The starting design is a 75-residue helical minibinder directed at FliS, a flagellar protein from Rhodobacterales.

Target sequence: MSLHLARQTYKRAAQTDDALPADPHAVIGVALAELHSALGTLAAAAELRRPLPPRSMTLALSSIYLLQSSLDFERGGEIATSLFQVYEYCREQVAVAFRDKGEGADGLARATEFIATLREAWQSMDARGAAG

Starting binder sequence: MNILVILFIIFIFQLAADDDLTDEEYKEKVKEFIKWAKENGSEEEREALDFFEKMIEKNGKGGIIKALYGAQLKK

Three binder helices meet the target. Helix 1 lays mostly nonpolar side chains across the target's Val86, Phe114 and Leu118. Helix 3 covers target Glu78 and Ile79, while helix 4 and the tail reach toward target Tyr87 and Trp122. Nothing here was measured: all structures and outcomes come from a prediction model. Each variant is built on, and compared with, the working design, the best one so far.

## Variant 1: Q72Y

The binder's Gln72, in helix 4, packs against target Ile28, Tyr87 and Trp122 and hydrogen-bonds to Tyr87 and the Leu67 backbone. After Q72Y, the binder is predicted to hold the target far more loosely than the working design does. No reliable pose emerges. A rigid ring probably cannot fit where the slender amide does.

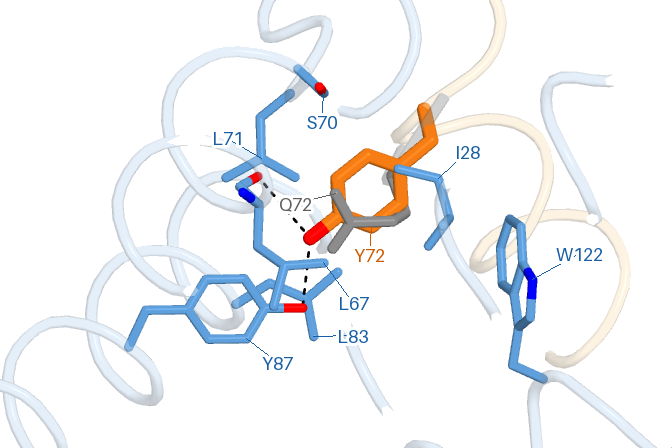
Q72Y among target Ile28, Leu67, Tyr87 and Trp122, with the old side chain gray, the new one orange and target residues blue. Throughout, dashed lines are the polar contacts of just the one model drawn; the text follows the consensus of the predictions, so the two can differ.

## Variant 2: A17K

Binder Ala17, in helix 1, rests against target Glu120 and Ala121. In the A17K variant, predicted binding is about as strong as before. Lysine forms a salt bridge with Glu120 but leaves Ala121, and these changes may cancel. Alanine stays.

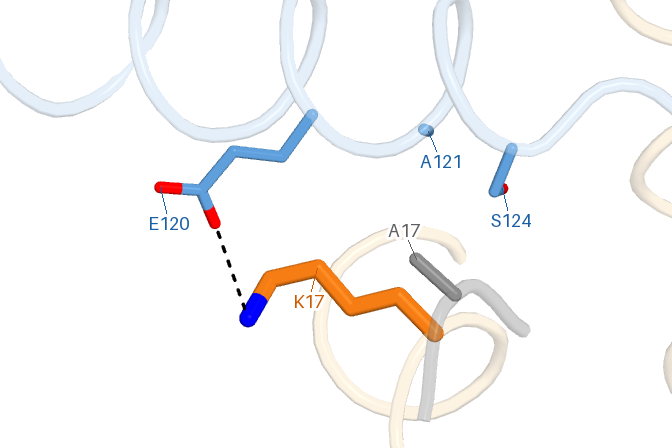
A17K beside target Glu120, Ala121 and Ser124.

## Variant 3: F51E and L68F

Binder Phe51, in helix 3, touches target Glu78; binder Leu68, in helix 4, touches target Leu83, Ala121 and Trp122. Once both edits are made, the binder is expected to grip more tightly, and both carry forward. Phe68 adds target Leu118, plausibly filling a nonpolar hollow more completely. Glu51 still touches Glu78 despite their like charges. Neither edit can be credited alone.

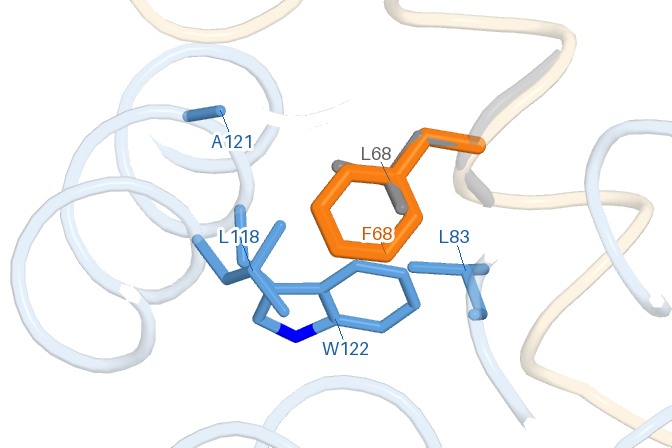
L68F among target Leu83, Leu118, Ala121 and Trp122.

## Variant 4: F52L and Q72M

Binder Phe52, in helix 3, lies against target Glu78 and Ile79, while Gln72 supplies two hydrogen bonds. The short version for this pair: likely much worse binding in the model. Leu52 retains both neighbors, but Met72 loses the hydrogen bonds and packs against target Leu83 and Trp122. Contacts shift elsewhere too, with binder Phe68 leaving target Leu118. The lost polar anchor is the likelier culprit.

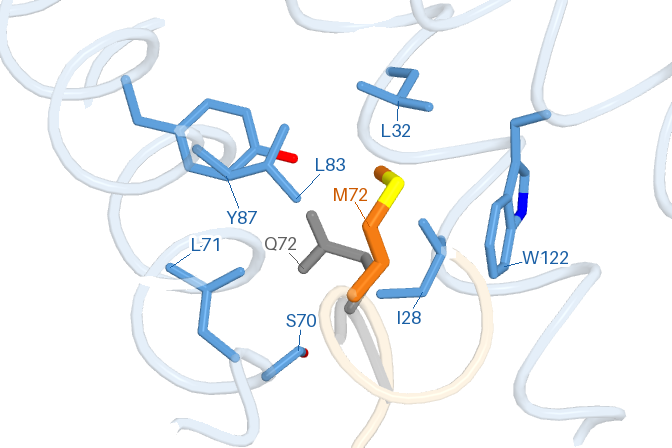
Q72M among target Ile28, Leu83, Tyr87 and Trp122.

## Variant 5: I9T, G62Q and Q72W

Binder Ile9, in helix 1, touches target Ser82; Gly62, in helix 4, has no consistent partner; Gln72 bonds to target Tyr87 and Leu67. After these edits, the predicted hold is far looser, and no dependable pose is found. Tryptophan may crowd the glutamine's site, as suspected for tyrosine, though the other edits could contribute.

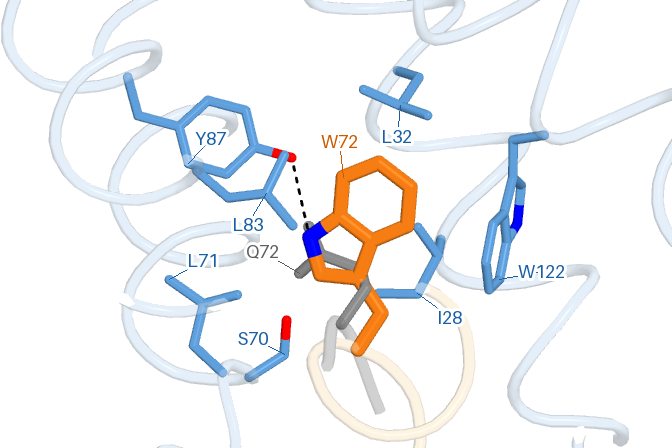
Q72W among target Ile28, Leu83, Tyr87 and Trp122.

## Variant 6: N2F and Q72M

Binder Asn2, in the opening loop, hydrogen-bonds through its backbone to target Gln85, and Gln72 occupies its site by target Tyr87. In this variant, the computed association is weaker. Phe2 only grazes Gln85, and Met72 again settles against target Leu83 and Trp122. Both positions give up hydrogen bonds, which may explain the decline.

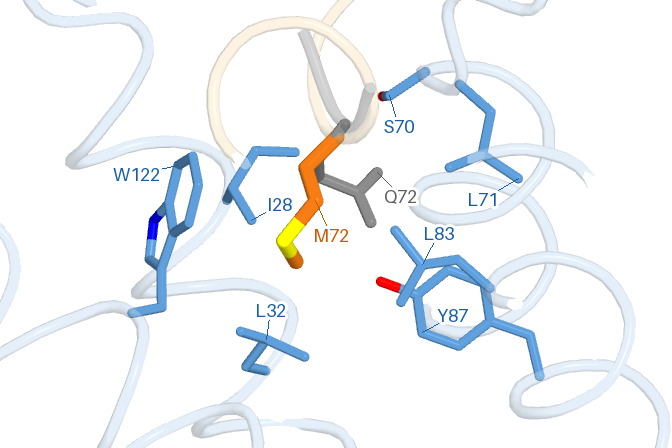
Q72M near target Leu83, Tyr87 and Trp122.

## Variant 7: I10Y

Binder Ile10, in helix 1, nestles among target Val86, Phe114, Thr117 and Leu118. Once I10Y is made, the modelled grip is far looser. Tyrosine loses Val86 and Leu118 and meets target Glu113 instead, while binder Gln14 and Ala17 also lose contacts. The ring appears too bulky for this recess and may unseat the helix.

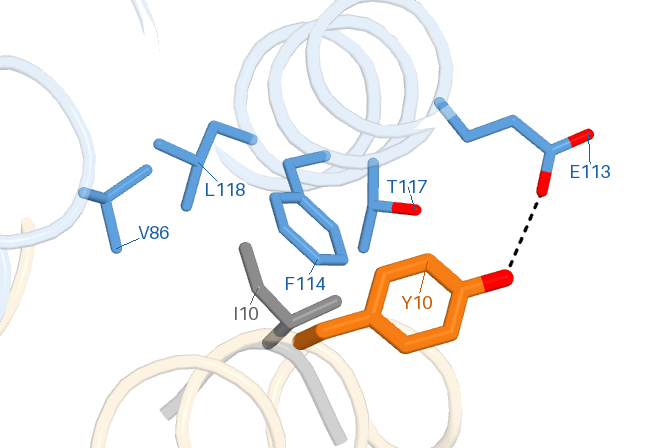
I10Y with target Val86, Glu113, Phe114, Thr117 and Leu118.

## Variant 8: I9L, G70D and K75A

Binder Ile9 touches target Ser82, while Gly70 in helix 4 and the terminal Lys75 merely brush target Asp72 and Arg75. The short version: likely no change in predicted binding, so none is kept. Leu9 adds target Leu83, Asp70 forms a salt bridge with Arg75, and Ala75 remains peripheral. Possibly offsetting this, binder Lys66 approaches the like-charged Arg75 and binder Leu73 loses target Ile28 and Trp122.

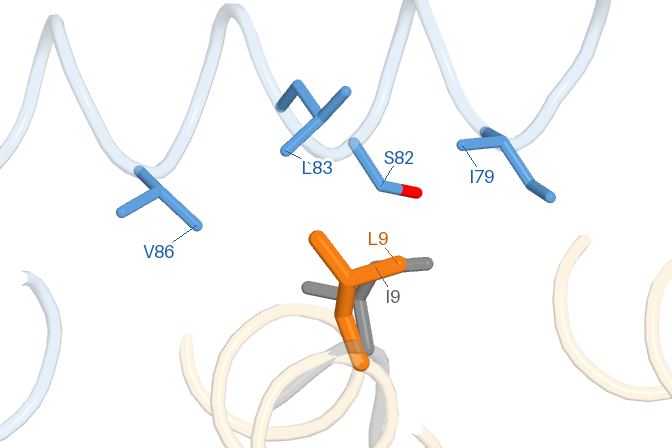
I9L near target Ile79, Ser82, Leu83 and Val86.

## Variant 9: E51H and Y69R

Binder Glu51 touches target Glu78, and Tyr69, in helix 4, lies against target His25, Trp122 and Met125. After both edits, the binder is predicted to hold on more loosely. His51 keeps its neighbor, but Arg69 loses His25. An aromatic ring may suit this ring-rich patch better than a flexible, charged chain, although the edits are not separated.

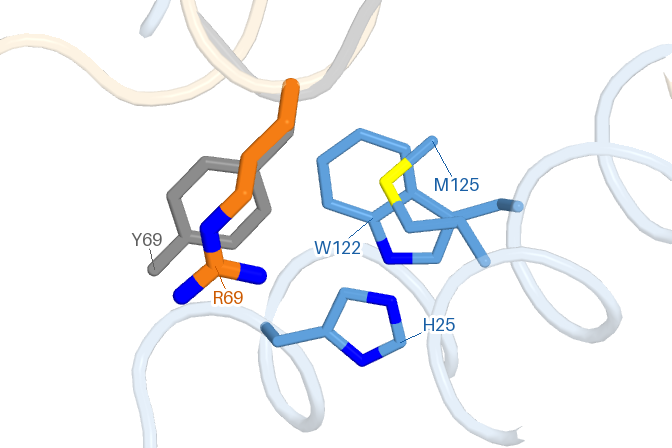
Y69R beside target His25, Trp122 and Met125.

## Variant 10: I9L, A67Y and G70D

Binder Ile9 meets target Ser82; in helix 4, Ala67 grazes target Ile79 and Gly70 grazes target Asp72 and Arg75. In this variant, modelled binding is about as strong as in the working design, which stays. Leu9 adds target Leu83, Tyr67 packs against Ile79, and Asp70 pairs with Arg75. However, binder Ile10 and Ala17 lose target Val86 and Ala121, respectively, perhaps cancelling the gains.

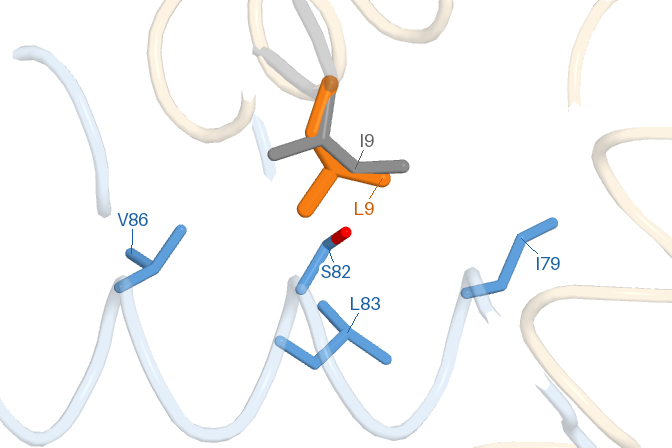
I9L with target Ile79, Ser82, Leu83 and Val86.

## Variant 11: I65E and A71W

In helix 4, binder Ile65 touches target Ala121 and Met125. Binder Ala71 fits against target Gly76, Ile79 and Ala80, with a backbone hydrogen bond to target Asp72. Once both are replaced, the expected grip is far looser, with no credible pose. Either a charge on a nonpolar patch or a large ring in a tight space could be responsible.

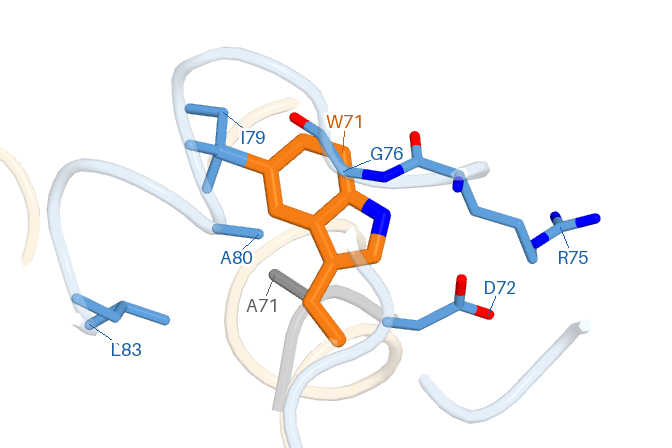
A71W near target Asp72, Gly76, Ile79 and Ala80.

## Variant 12: Q72M

Here the binder's Gln72, bonded to target Tyr87 and Leu67, is changed alone. The short version for Q72M: likely worse binding, by prediction. Methionine packs against target Leu83 and Trp122, and the binder's Ala17, Ile65 and Phe68 each lose a contact. Although helix 1 gains others, nonpolar packing apparently cannot replace the amide's hydrogen bonds.

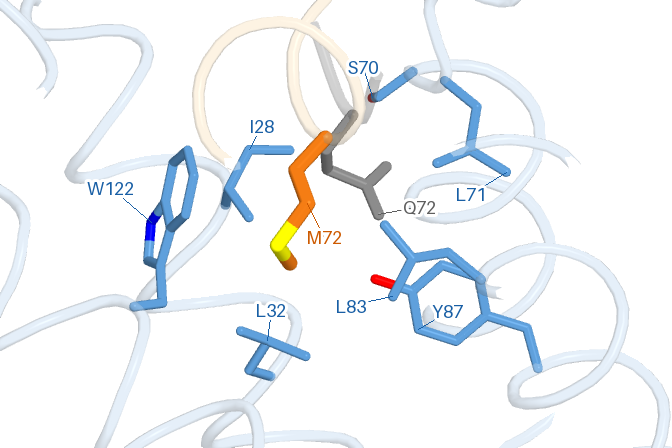
Q72M with target Ile28, Leu83, Tyr87 and Trp122.

## Variant 13: Q72L

Leucine, similar in size, replaces the binder's Gln72 between target Ile28, Tyr87 and Trp122. After Q72L, the computed hold is far looser. Like methionine, leucine touches Leu83 and Trp122 and makes neither hydrogen bond. The site therefore seems to need polar chemistry as well as fit.

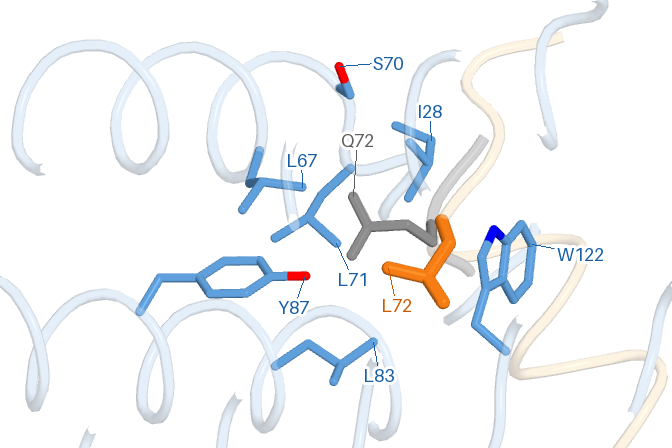
Q72L among target Leu67, Leu83, Tyr87 and Trp122.

## Variant 14: F52G and A71K

Binder Phe52 covers target Glu78 and Ile79, and Ala71 sits close against target Gly76, Ile79 and Ala80. In this variant, predicted binding is far weaker, and no pose can be trusted. Glycine removes packing and may destabilize helix 3, while lysine may overfill the alanine's niche. Their shares are unknown.

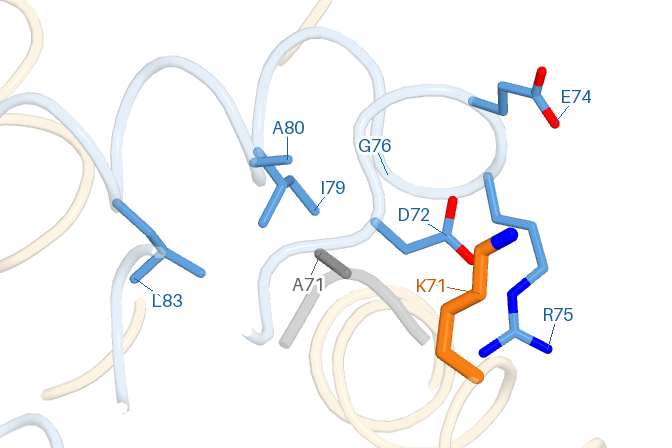
A71K laid onto the working design's pose, near target Asp72, Gly76, Ile79 and Ala80.

## Variant 15: A48I

Binder Ala48, in helix 3, makes only glancing contact with target Glu78. Once A48I is made, the binder is predicted to grip more tightly, and the edit carries forward. Isoleucine also only skims Glu78, so the contacts do not explain the gain.

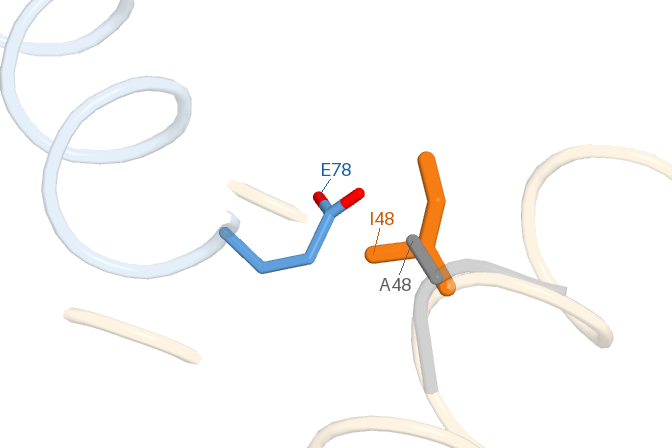
A48I beside target Glu78.

## Variant 16: F52L and G70D

Binder Phe52 rests on target Glu78 and Ile79, while Gly70 brushes target Asp72 and Arg75. The short version: likely better binding in the model, and both edits are kept. Leu52 preserves the packing, Asp70 forms a salt bridge with Arg75, and binder Phe13 and Leu73 gain target Leu83 and His25, respectively. The bridge may help, but it appeared earlier without a net gain, so the credit belongs to the combination.

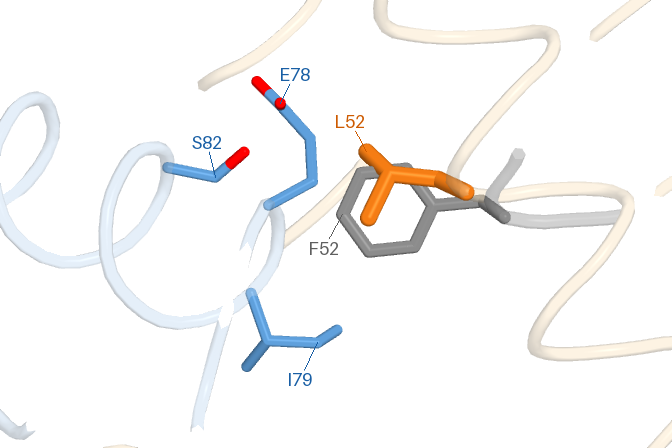
F52L near target Glu78, Ile79 and Ser82.

## Variant 17: M1S, L21V and I65L

Binder Met1 touches target Tyr89 and Glu92, Leu21 lies in a loop with no regular target partner, and Ile65 meets target Ala121 and Met125. After these edits, the predicted hold is tighter, and all three carry forward. Ser1 and Val21 make no lasting contact, while Leu65 keeps both neighbors. Elsewhere more contacts are lost than gained, leaving the improvement unexplained, though leucine's preference for helices might contribute.

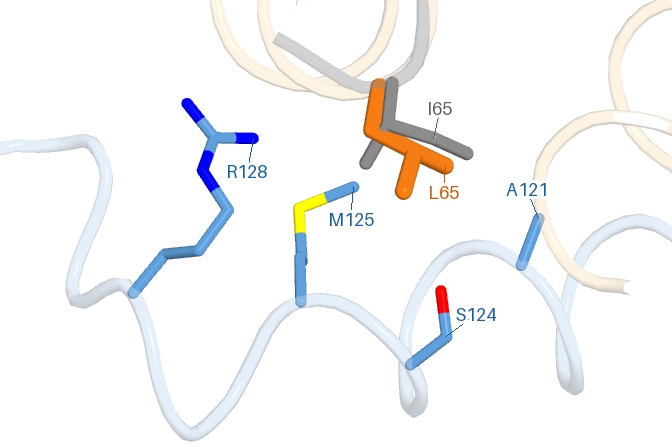
I65L near target Ala121, Ser124, Met125 and Arg128.

## Variant 18: I10M and L73V

Binder Ile10 sits among target Val86, Phe114, Thr117 and Leu118, and Leu73, in the tail, touches target Pro24, Ile28 and Trp122. In this variant, computed binding is about as strong as before, and neither edit is kept. Met10 retains all its neighbors, probably flexing to fit where tyrosine could not. The shorter Val73 loses Ile28 without evident cost.

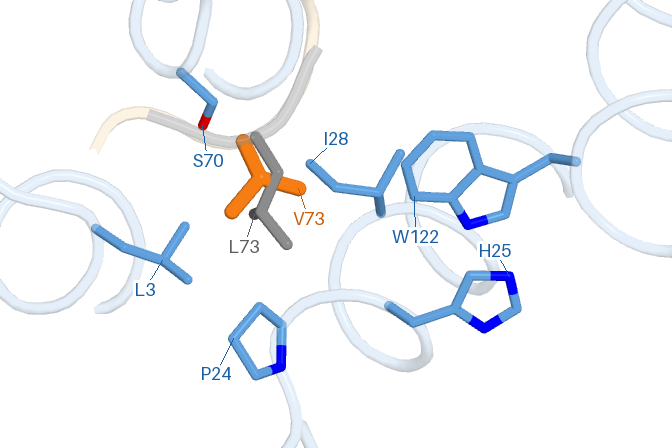
L73V near target Pro24, Ile28 and Trp122.

## What the target wants

The best design is variant 17, carrying M1S, L21V, A48I, F51E, F52L, I65L, L68F and G70D. It is predicted to bind far better than the start, with a confidently modelled interface.

Final binder sequence: SNILVILFIIFIFQLAADDDVTDEEYKEKVKEFIKWAKENGSEEEREILDELEKMIEKNGKGGILKAFYDAQLKK

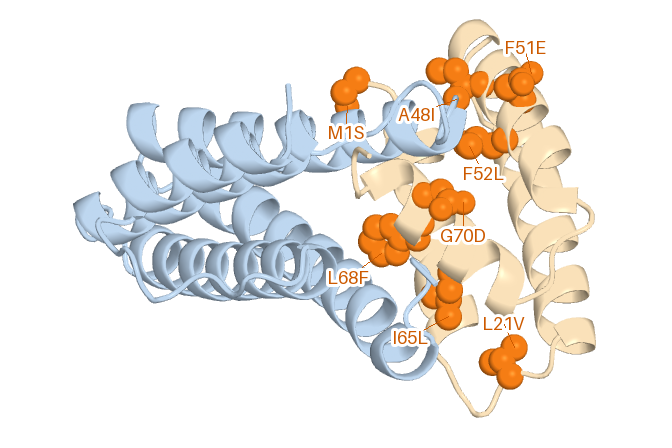
The final complex, with the target pale blue, the binder pale orange and side chains that differ from the start shown as orange spheres.

Above all, the predictions favor glutamine at binder position 72, hydrogen-bonded to target Tyr87 and the Leu67 backbone. They also favor an aliphatic side chain at position 10, isoleucine or methionine, in the recess by target Val86 and Leu118.

Evidence from combined edits is less direct. It favors binder Phe68 and Tyr69 around target Trp122, a nonpolar residue at 65, leucine at 52 against target Ile79, and a small alanine at 71. Ile48 helps for unclear reasons. Asp70 suits target Arg75, but salt bridges and added contacts do not guarantee better predicted binding.

The models argue against aromatic or nonpolar replacements at binder position 72 and tyrosine at 10. More tentatively, they disfavor bulk at 71, charge at 65 or 69, and glycine at 52.